Editing a nanobody against an ABM domain-containing protein

The target is an ABM domain-containing protein from unclassified Chloroflexota.

Target sequence: MGENNMVVVQNRITAPASMAERIEHGFGQHSNLNEQPGFVSFKLLKATQAPGVAEDEVLYIASTEWESMEAYEAWRSGDAFARAHSGGQGPMRATLEIFEVKVTR

Starting nanobody binder, numbered sequentially along the chain: QVQLQESGGGLVQAGGSLRLSCAASGSSVSGSMLTWYRQAPGKQREWVATMFFLGFAIYASSVEGRFTLSRDNAKNTVYLQMNSLKPEDTAVYYCNLANSSGSYWGQGTQVTVSS

Folding the sequences together gives this model.
Amino acid sequence: MGENNMVVVQNRITAPASMAERIEHGFGQHSNLNEQPGFVSFKLLKATQAPGVAEDEVLYIASTEWESMEAYEAWRSGDAFARAHSGGQGPMRATLEIFEVKVTR
Amino acid sequence: QVQLQESGGGLVQAGGSLRLSCAASGSSVSGSMLTWYRQAPGKQREWVATMFFLGFAIYASSVEGRFTLSRDNAKNTVYLQMNSLKPEDTAVYYCNLANSSGSYWGQGTQVTVSS
């Protein structure tokens, strides 16, 4: 197939630095993601340099890659609000971003 | 408009269990960060647990191993299963939904754990 239908779904998480260990622990727990049809990979990324992050905060990206939007939506029981981007007034704030993969090398 | 309705609170003996529900309308729980907080009389509001959009959950150390978050996307509801309850878990429990439109709060549900 010459077309790339892959998508990347990311949750961008800003939290107090005191939460860092809890975030890493929680995302490190066992998940059935690896067994989901069309799941490709998961990474939890911690920003070491990011503009707009306060000195007492940490930024994480929980990044998943899927073979298609349909595969992601089947796992998440698809909802139009899943594409919402930002929010929150509590100590943790999160955005959801969904990307089509247009170029792979 | 986003609305949240908490339910499932009540009076329970120490060692017992309760399941709290946070039902959402106007926004999807599957595309949101959902957080439970609690506030005991005379205390500041305390973070309890957060579920991220991927279904991963993190917990405060005081409740880890006893409390479990889960989600039913078809009912657009998040649950907090509370087991092995202690008197210090007595509080009003609030759910918070955060998405791109903003941050929304429920009315709270009272949990009282008697010794």

All structures and outcomes here are computed predictions, with no binding measurements behind them.

1. What does S27K+I58T do to the starting design? Binder Ser27 in CDR1 has no consistent target contact, while Ile58 in CDR2 rests against target Arg22, Ile23 and Met92. The pair ranks lower, so the starting design remains the template, the best design so far and the base for the next round. The variant cannot be placed reliably on the target. Losing part of isoleucine's nonpolar surface is a plausible cause, though the effects of the two edits cannot be separated.

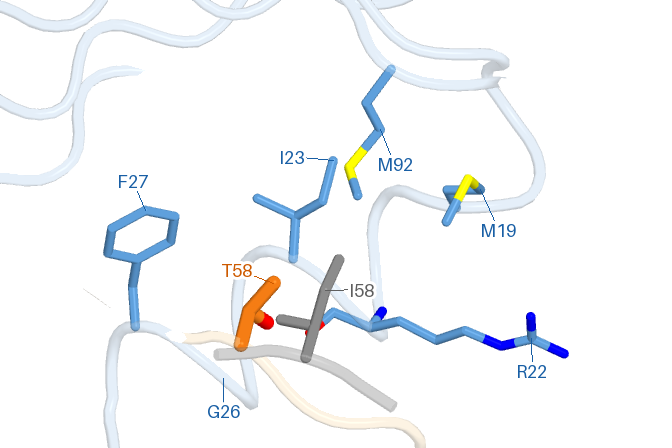
I58T near target Arg22, Ile23 and Met92, with the old side chain gray, the new one orange and target residues blue. These views use one predicted model apiece and draw its polar contacts as dashes; a bond that most other predictions lack is treated as absent in the text.

2. How does G31E fare in CDR1? Binder Gly31 only grazes target Arg76 and Leu96. The ranking is essentially unchanged, and the template keeps glycine. Glu31 also just brushes Arg76, so the opposite charges appear not to meet closely enough to form a useful salt bridge.

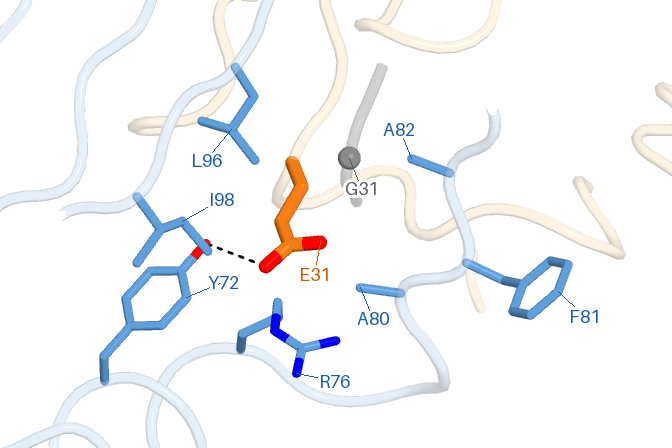
G31E with target Arg76, Phe81 and Leu96.

3. What follows from F56L in CDR2? Binder Phe56 lies against target Phe27, Ser31, Leu33 and Phe42. The variant ranks about level with the template, and Phe56 stays. Of those partners, Leu56 keeps only Phe27. A smaller hydrophobic group may be adequate in this setting, although the contacts do not explain why the lost packing costs so little.

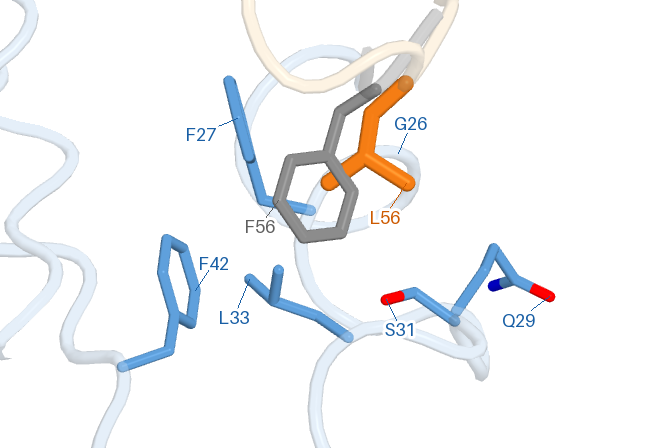
F56L among target Phe27, Ser31, Leu33 and Phe42.

4. What happens when Y59D puts an acid in CDR2? Binder Tyr59 uses its backbone to hydrogen-bond with target Arg22. The edit is computed to be favorable, and Asp59 enters the template. It keeps the backbone bond and adds a salt bridge to the same arginine, which probably accounts for the gain. Nearby, binder Ser61 now meets target Arg22, binder Ile58 reaches target Phe27 and binder Phe56 reaches target Thr64, while binder Met33 parts from target Ala94.

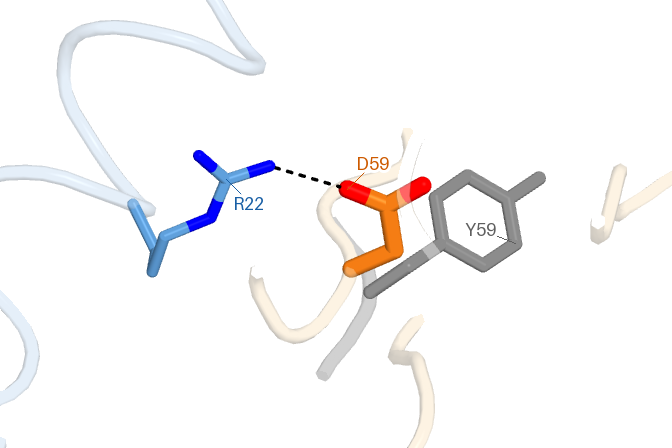
Y59D beside target Arg22.

5. How does the interface respond to F53N? In CDR2, binder Phe53 contacts target Asn11, His85, Ala94, Thr95 and Leu96, and its backbone hydrogen-bonds to target Arg76. This variant ranks lower and is set aside. Asn53 merely skims Asn11, Ala94 and Leu96, the binder shifts, and binder Leu54 loses touch with target Tyr72. A small polar amide probably cannot fill the space that the phenyl ring occupies.

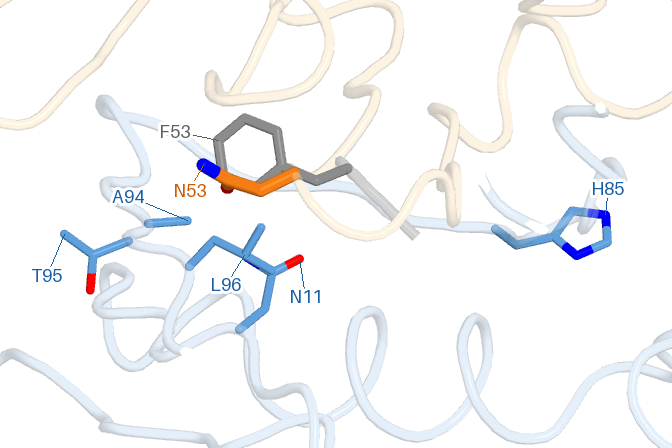
F53N with target Asn11, His85, Ala94, Thr95 and Leu96.

6. What does A98Q bring to CDR3? Binder Ala98 sits against target Gly87 in a glycine-rich loop. The change is computed to be unfavorable, so alanine stays. Gln98 contacts target Gly88 and hydrogen-bonds to the backbone of target Met92, but the binder moves from its earlier position. Making room for the longer side chain may cost more than the new bond returns.

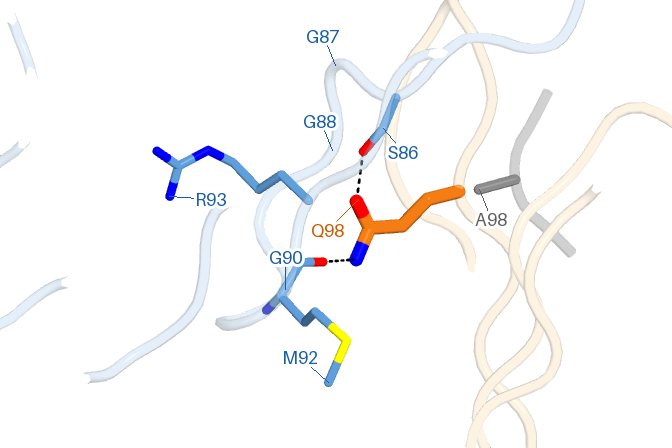
A98Q near target Gly87, Gly88 and Met92.

7. What difference does the added hydroxyl of F52Y make? Binder Phe52 in CDR2 nestles among target Ile13, Phe27 and Met92. The tyrosine variant ranks far lower, leaving the template as it is. No dependable model of the complex emerges, so new contacts cannot be assigned. The ring's partners are all nonpolar, which suggests that a hydroxyl would crowd them or be buried without a hydrogen-bond partner.

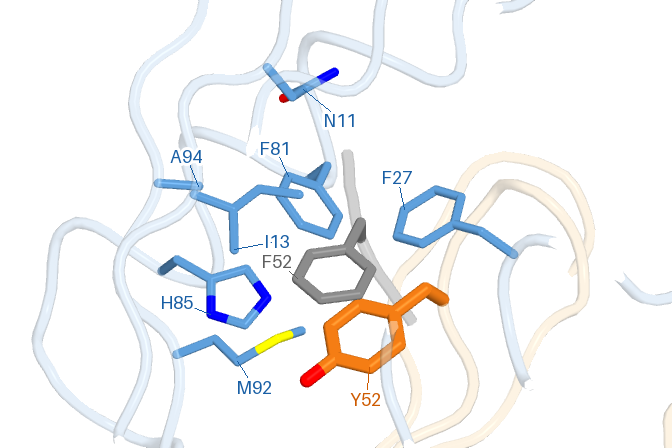
F52Y among target Ile13, Phe27 and Met92.

8. Where does S30P+L54F lead? Binder Ser30 in CDR1 touches and hydrogen-bonds to target Asp79, and its backbone bonds to target Arg76. Binder Leu54 in CDR2 contacts target Val9, Asn11, Tyr72, Trp75 and Leu96. Together the edits rank lower, and neither is kept. Pro30 still touches Asp79 but lacks the hydrogen bonds, while Phe54 lies against target Thr64 and Trp75. Binder Phe53 also loses its links to target Arg76 and His85. Either proline's lack of hydrogen-bond donors or the bulkier ring could be responsible.

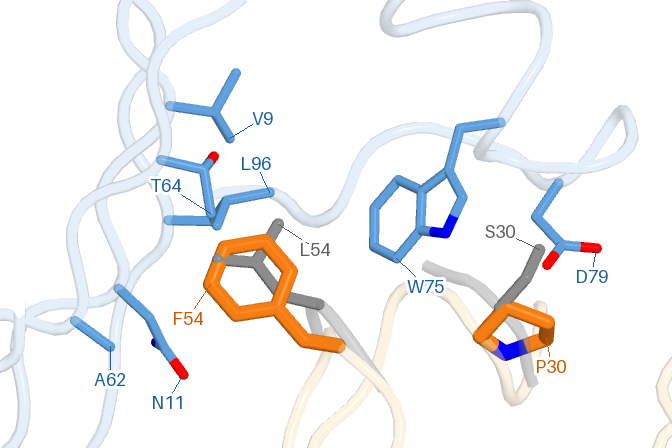
S30P+L54F with target Thr64, Trp75 and Asp79.

9. How does L54S+F56W, shrinking one CDR2 side chain and enlarging another, compare? Binder Leu54 meets target Val9, Asn11, Tyr72, Trp75 and Leu96, and binder Phe56 meets target Phe27, Leu33, Phe42 and Thr64. The combination is computed to be unfavorable, and the template stands. Ser54 hydrogen-bonds to Asn11, while Trp56 spreads over target Phe27, His30, Leu33, Phe42 and Trp75. The loss of leucine's packing may outweigh these additions, but the large indole could also be a poor fit.

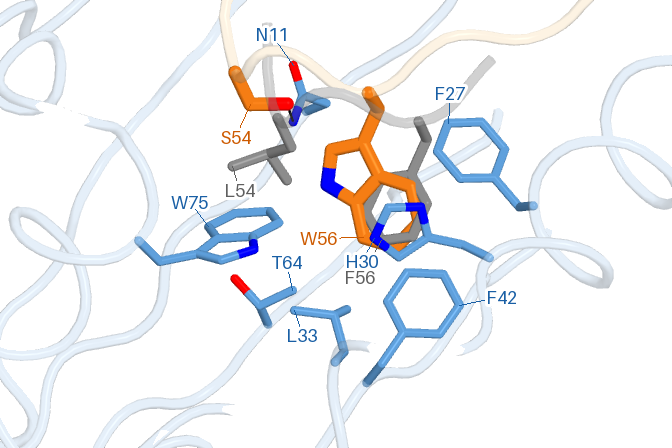
L54S+F56W near target Asn11, Phe27, His30, Phe42 and Trp75.

10. What is the effect of S103E in CDR3? Binder Ser103 leans on target Gln89. With glutamate the design ranks higher and becomes the template. Glu103 hydrogen-bonds to the backbone of Gln89. A likely explanation is that the longer side chain brings a good acceptor within reach of the target's glycine-rich loop, where few side chains screen the backbone amides.

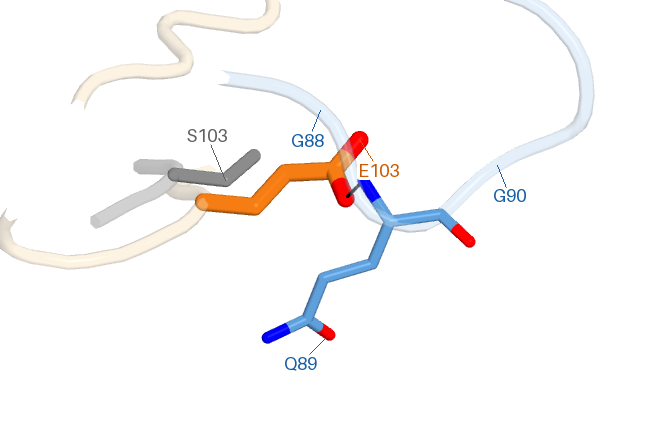
S103E beside target Gly88, Gln89 and Gly90.

11. What comes of I58H? In this template, binder Ile58 covers target Ile23, Gly26, Phe27 and Met92. Histidine is computed to be strongly unfavorable and is not adopted. The variant's placement on the target is uncertain. A flat, polar imidazole probably suits this greasy patch less well than a branched hydrocarbon does. That reading also fits round 1, where threonine adds polarity at the same position.

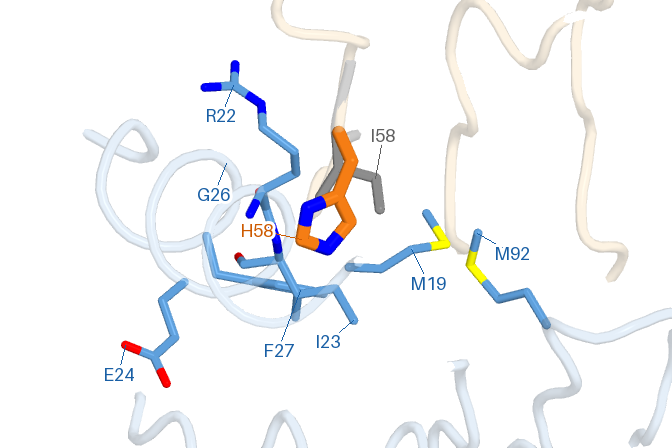
I58H laid onto the earlier design's pose, with target Ile23, Gly26, Phe27 and Met92.

12. How does S100V play out in CDR3? Binder Ser100 shares a backbone-to-backbone hydrogen bond with target Ser86. The variant ranks much lower, so serine is retained. Val100 rests on target His85 without that bond. Farther away, binder Trp47 and Ser61 separate from target Arg22, and binder Phe53 from target Ser86. Valine branches close to the main chain and may disfavor the loop shape that backbone pairing needs.

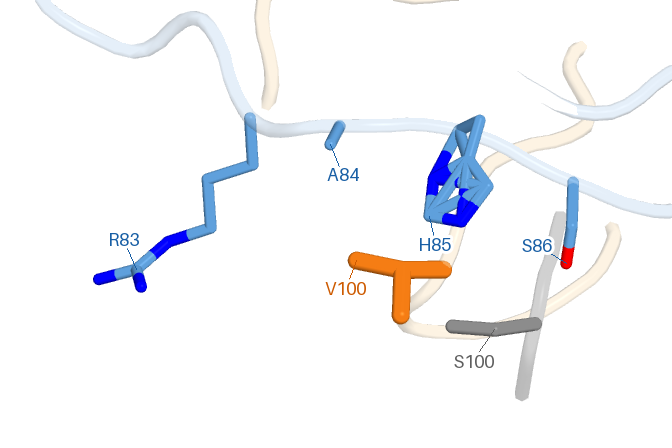
S100V near target Ala84, His85 and Ser86.

13. What does A57T change in CDR2? Binder Ala57 makes only glancing contact with target Gly26. The edit is computed to be favorable and is carried forward. The backbone of Thr57 hydrogen-bonds to target His30, while binder Leu54 loses contact with target Asn11. Because the new bond comes from the main chain, threonine may help indirectly by adjusting the local backbone shape.

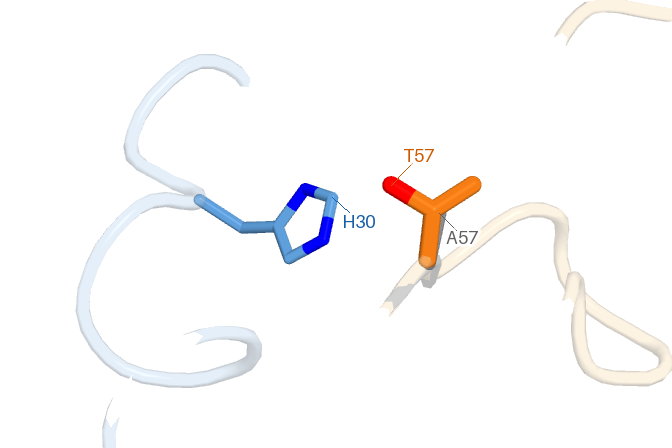
A57T beside target His30.

14. What happens when D59E lengthens the acid by one methylene group? Binder Asp59 holds target Arg22 through a salt bridge and a backbone hydrogen bond. The result ranks far lower, and Asp59 stays. Glu59 hardly meets the arginine, and binder Ser61 also loses its contact there, although binder Leu54 regains target Asn11. Since the charge is the same, the pairing seems to depend on where the shorter side chain places its carboxylate.

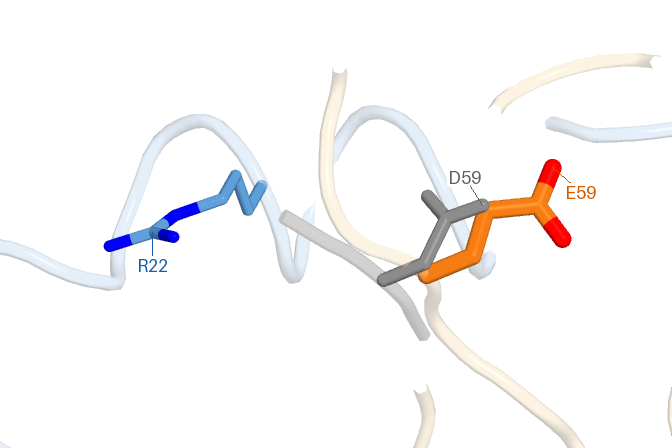
D59E with target Arg22.

15. How is F52W received? Binder Phe52 still sits among target Ile13, Phe27 and Met92. Tryptophan is computed to be highly unfavorable, so the template is unchanged. The prediction gives no trustworthy arrangement of the two proteins. Taken with the tyrosine of round 7, this suggests a snug, nonpolar pocket that accepts a phenyl ring but tolerates little extra bulk or polarity.

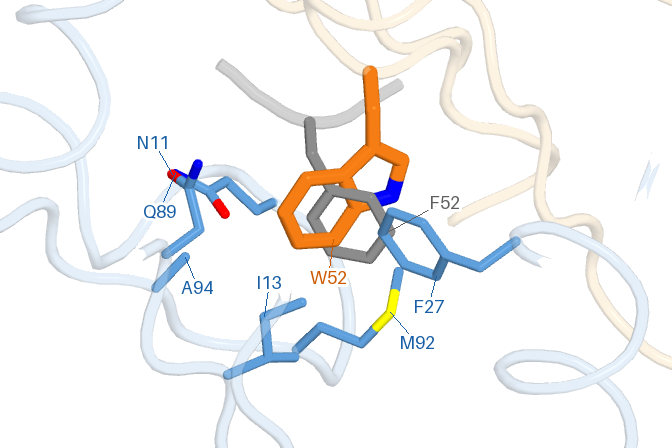
F52W among target Ile13, Phe27, Met92 and Ala94.

16. What results from L34M+L54H? Binder Leu34 in CDR1 has no lasting contact with the target. Binder Leu54 now lies against target Tyr72, Trp75, Arg76 and Leu96, with a backbone hydrogen bond to Arg76. The pair ranks higher, and both edits join the template. Met34 likewise has no regular target partner. His54 gives up the backbone bond but keeps those packing partners, adds target Asp79 and Phe81, and hydrogen-bonds to Tyr72 and Asp79. Next door, binder Phe53 trades contact with target Ser86 for packing and a backbone bond with target Asn11. Histidine plausibly suits this mixed aromatic and polar site, though a contribution from Met34 cannot be excluded.

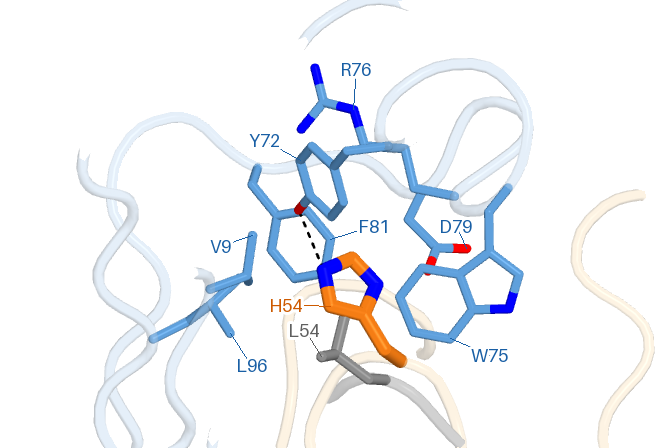
L54H with target Tyr72, Trp75, Arg76, Asp79 and Phe81.

17. What does M33R do in CDR1? Binder Met33 touches target Ser86 and Met92. With arginine the design ranks much lower, and methionine is kept. No clear binding position is predicted for the variant. Both side chains are long and flexible, so the likely difficulty is burying a bulky, charged tip beside the nonpolar Met92.

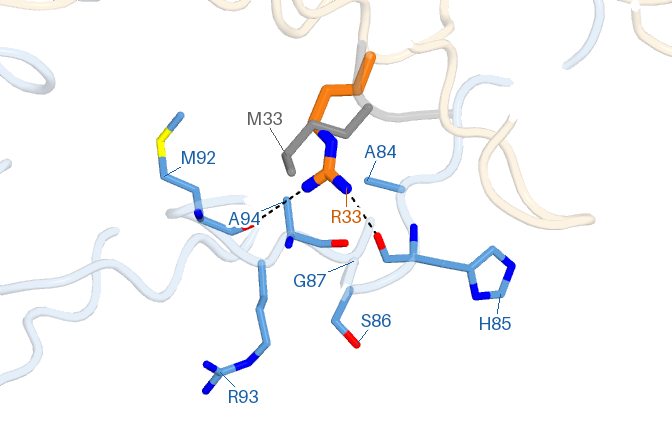
M33R near target Ser86, Met92 and Arg93.

18. How does F56M compare with the template? Binder Phe56 now contacts target Phe27, Leu33, Phe42 and Trp75. The edit is computed to be strongly unfavorable and is dropped. Met56 keeps all of these but Trp75. Elsewhere, binder Met33 leaves target Ser86 and Met92, and binder Phe53 loses its backbone bond to target Asn11, despite some new CDR3 contacts. Leucine is tolerated in round 3, so losing the ring is not a complete explanation. Methionine's flexibility may matter, or this later template may depend more on Phe56.

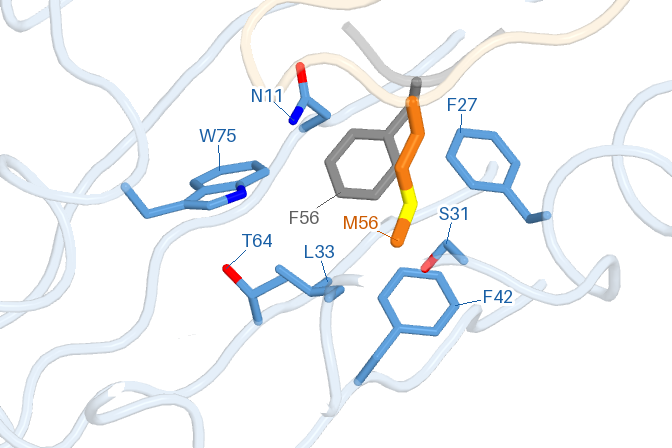
F56M among target Phe27, Leu33, Phe42 and Trp75.

The best design overall is the template from round 16, carrying L34M+L54H+A57T+Y59D+S103E. It ranks far higher than the starting design, and its interface is predicted with confidence.

Final sequence: QVQLQESGGGLVQAGGSLRLSCAASGSSVSGSMMTWYRQAPGKQREWVATMFFHGFTIDASSVEGRFTLSRDNAKNTVYLQMNSLKPEDTAVYYCNLANSSGEYWGQGTQVTVSS

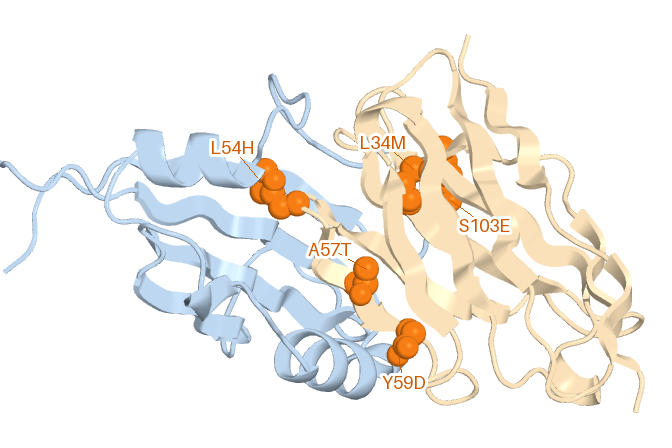
The whole final complex, with the target pale blue, the binder pale orange and side chains that differ from the start as orange spheres.

Against this target, the predictions favor a closely fitted hydrophobic core built mainly from CDR2. Binder Phe52 and Ile58 cover the patch around target Phe27 and Met92, with binder Met33, Trp47 and Thr50 also meeting Met92. Binder Phe53 lies along target Ala94 to Leu96, and binder Phe56 reaches target Leu33, Phe42 and Trp75. At binder position 54, the favored design has a histidine that both packs and hydrogen-bonds, although it is tested only alongside Met34.

Around that core, the predictions favor precisely placed polar groups on the binder: the short acid Asp59 facing target Arg22, threonine at 57, and Glu103 reaching the backbone of target Gln89 and Gly90. Small residues at binder positions 98 and 100 appear to let CDR3 lie along the target's glycine-rich loop.

The predictions argue against larger rings at binder position 52, polar replacements at 53 and 58, arginine at 33, methionine at 56, glutamine at 98 and valine at 100. Even seemingly conservative edits call for care, since F52Y and D59E are both computed to be strongly unfavorable.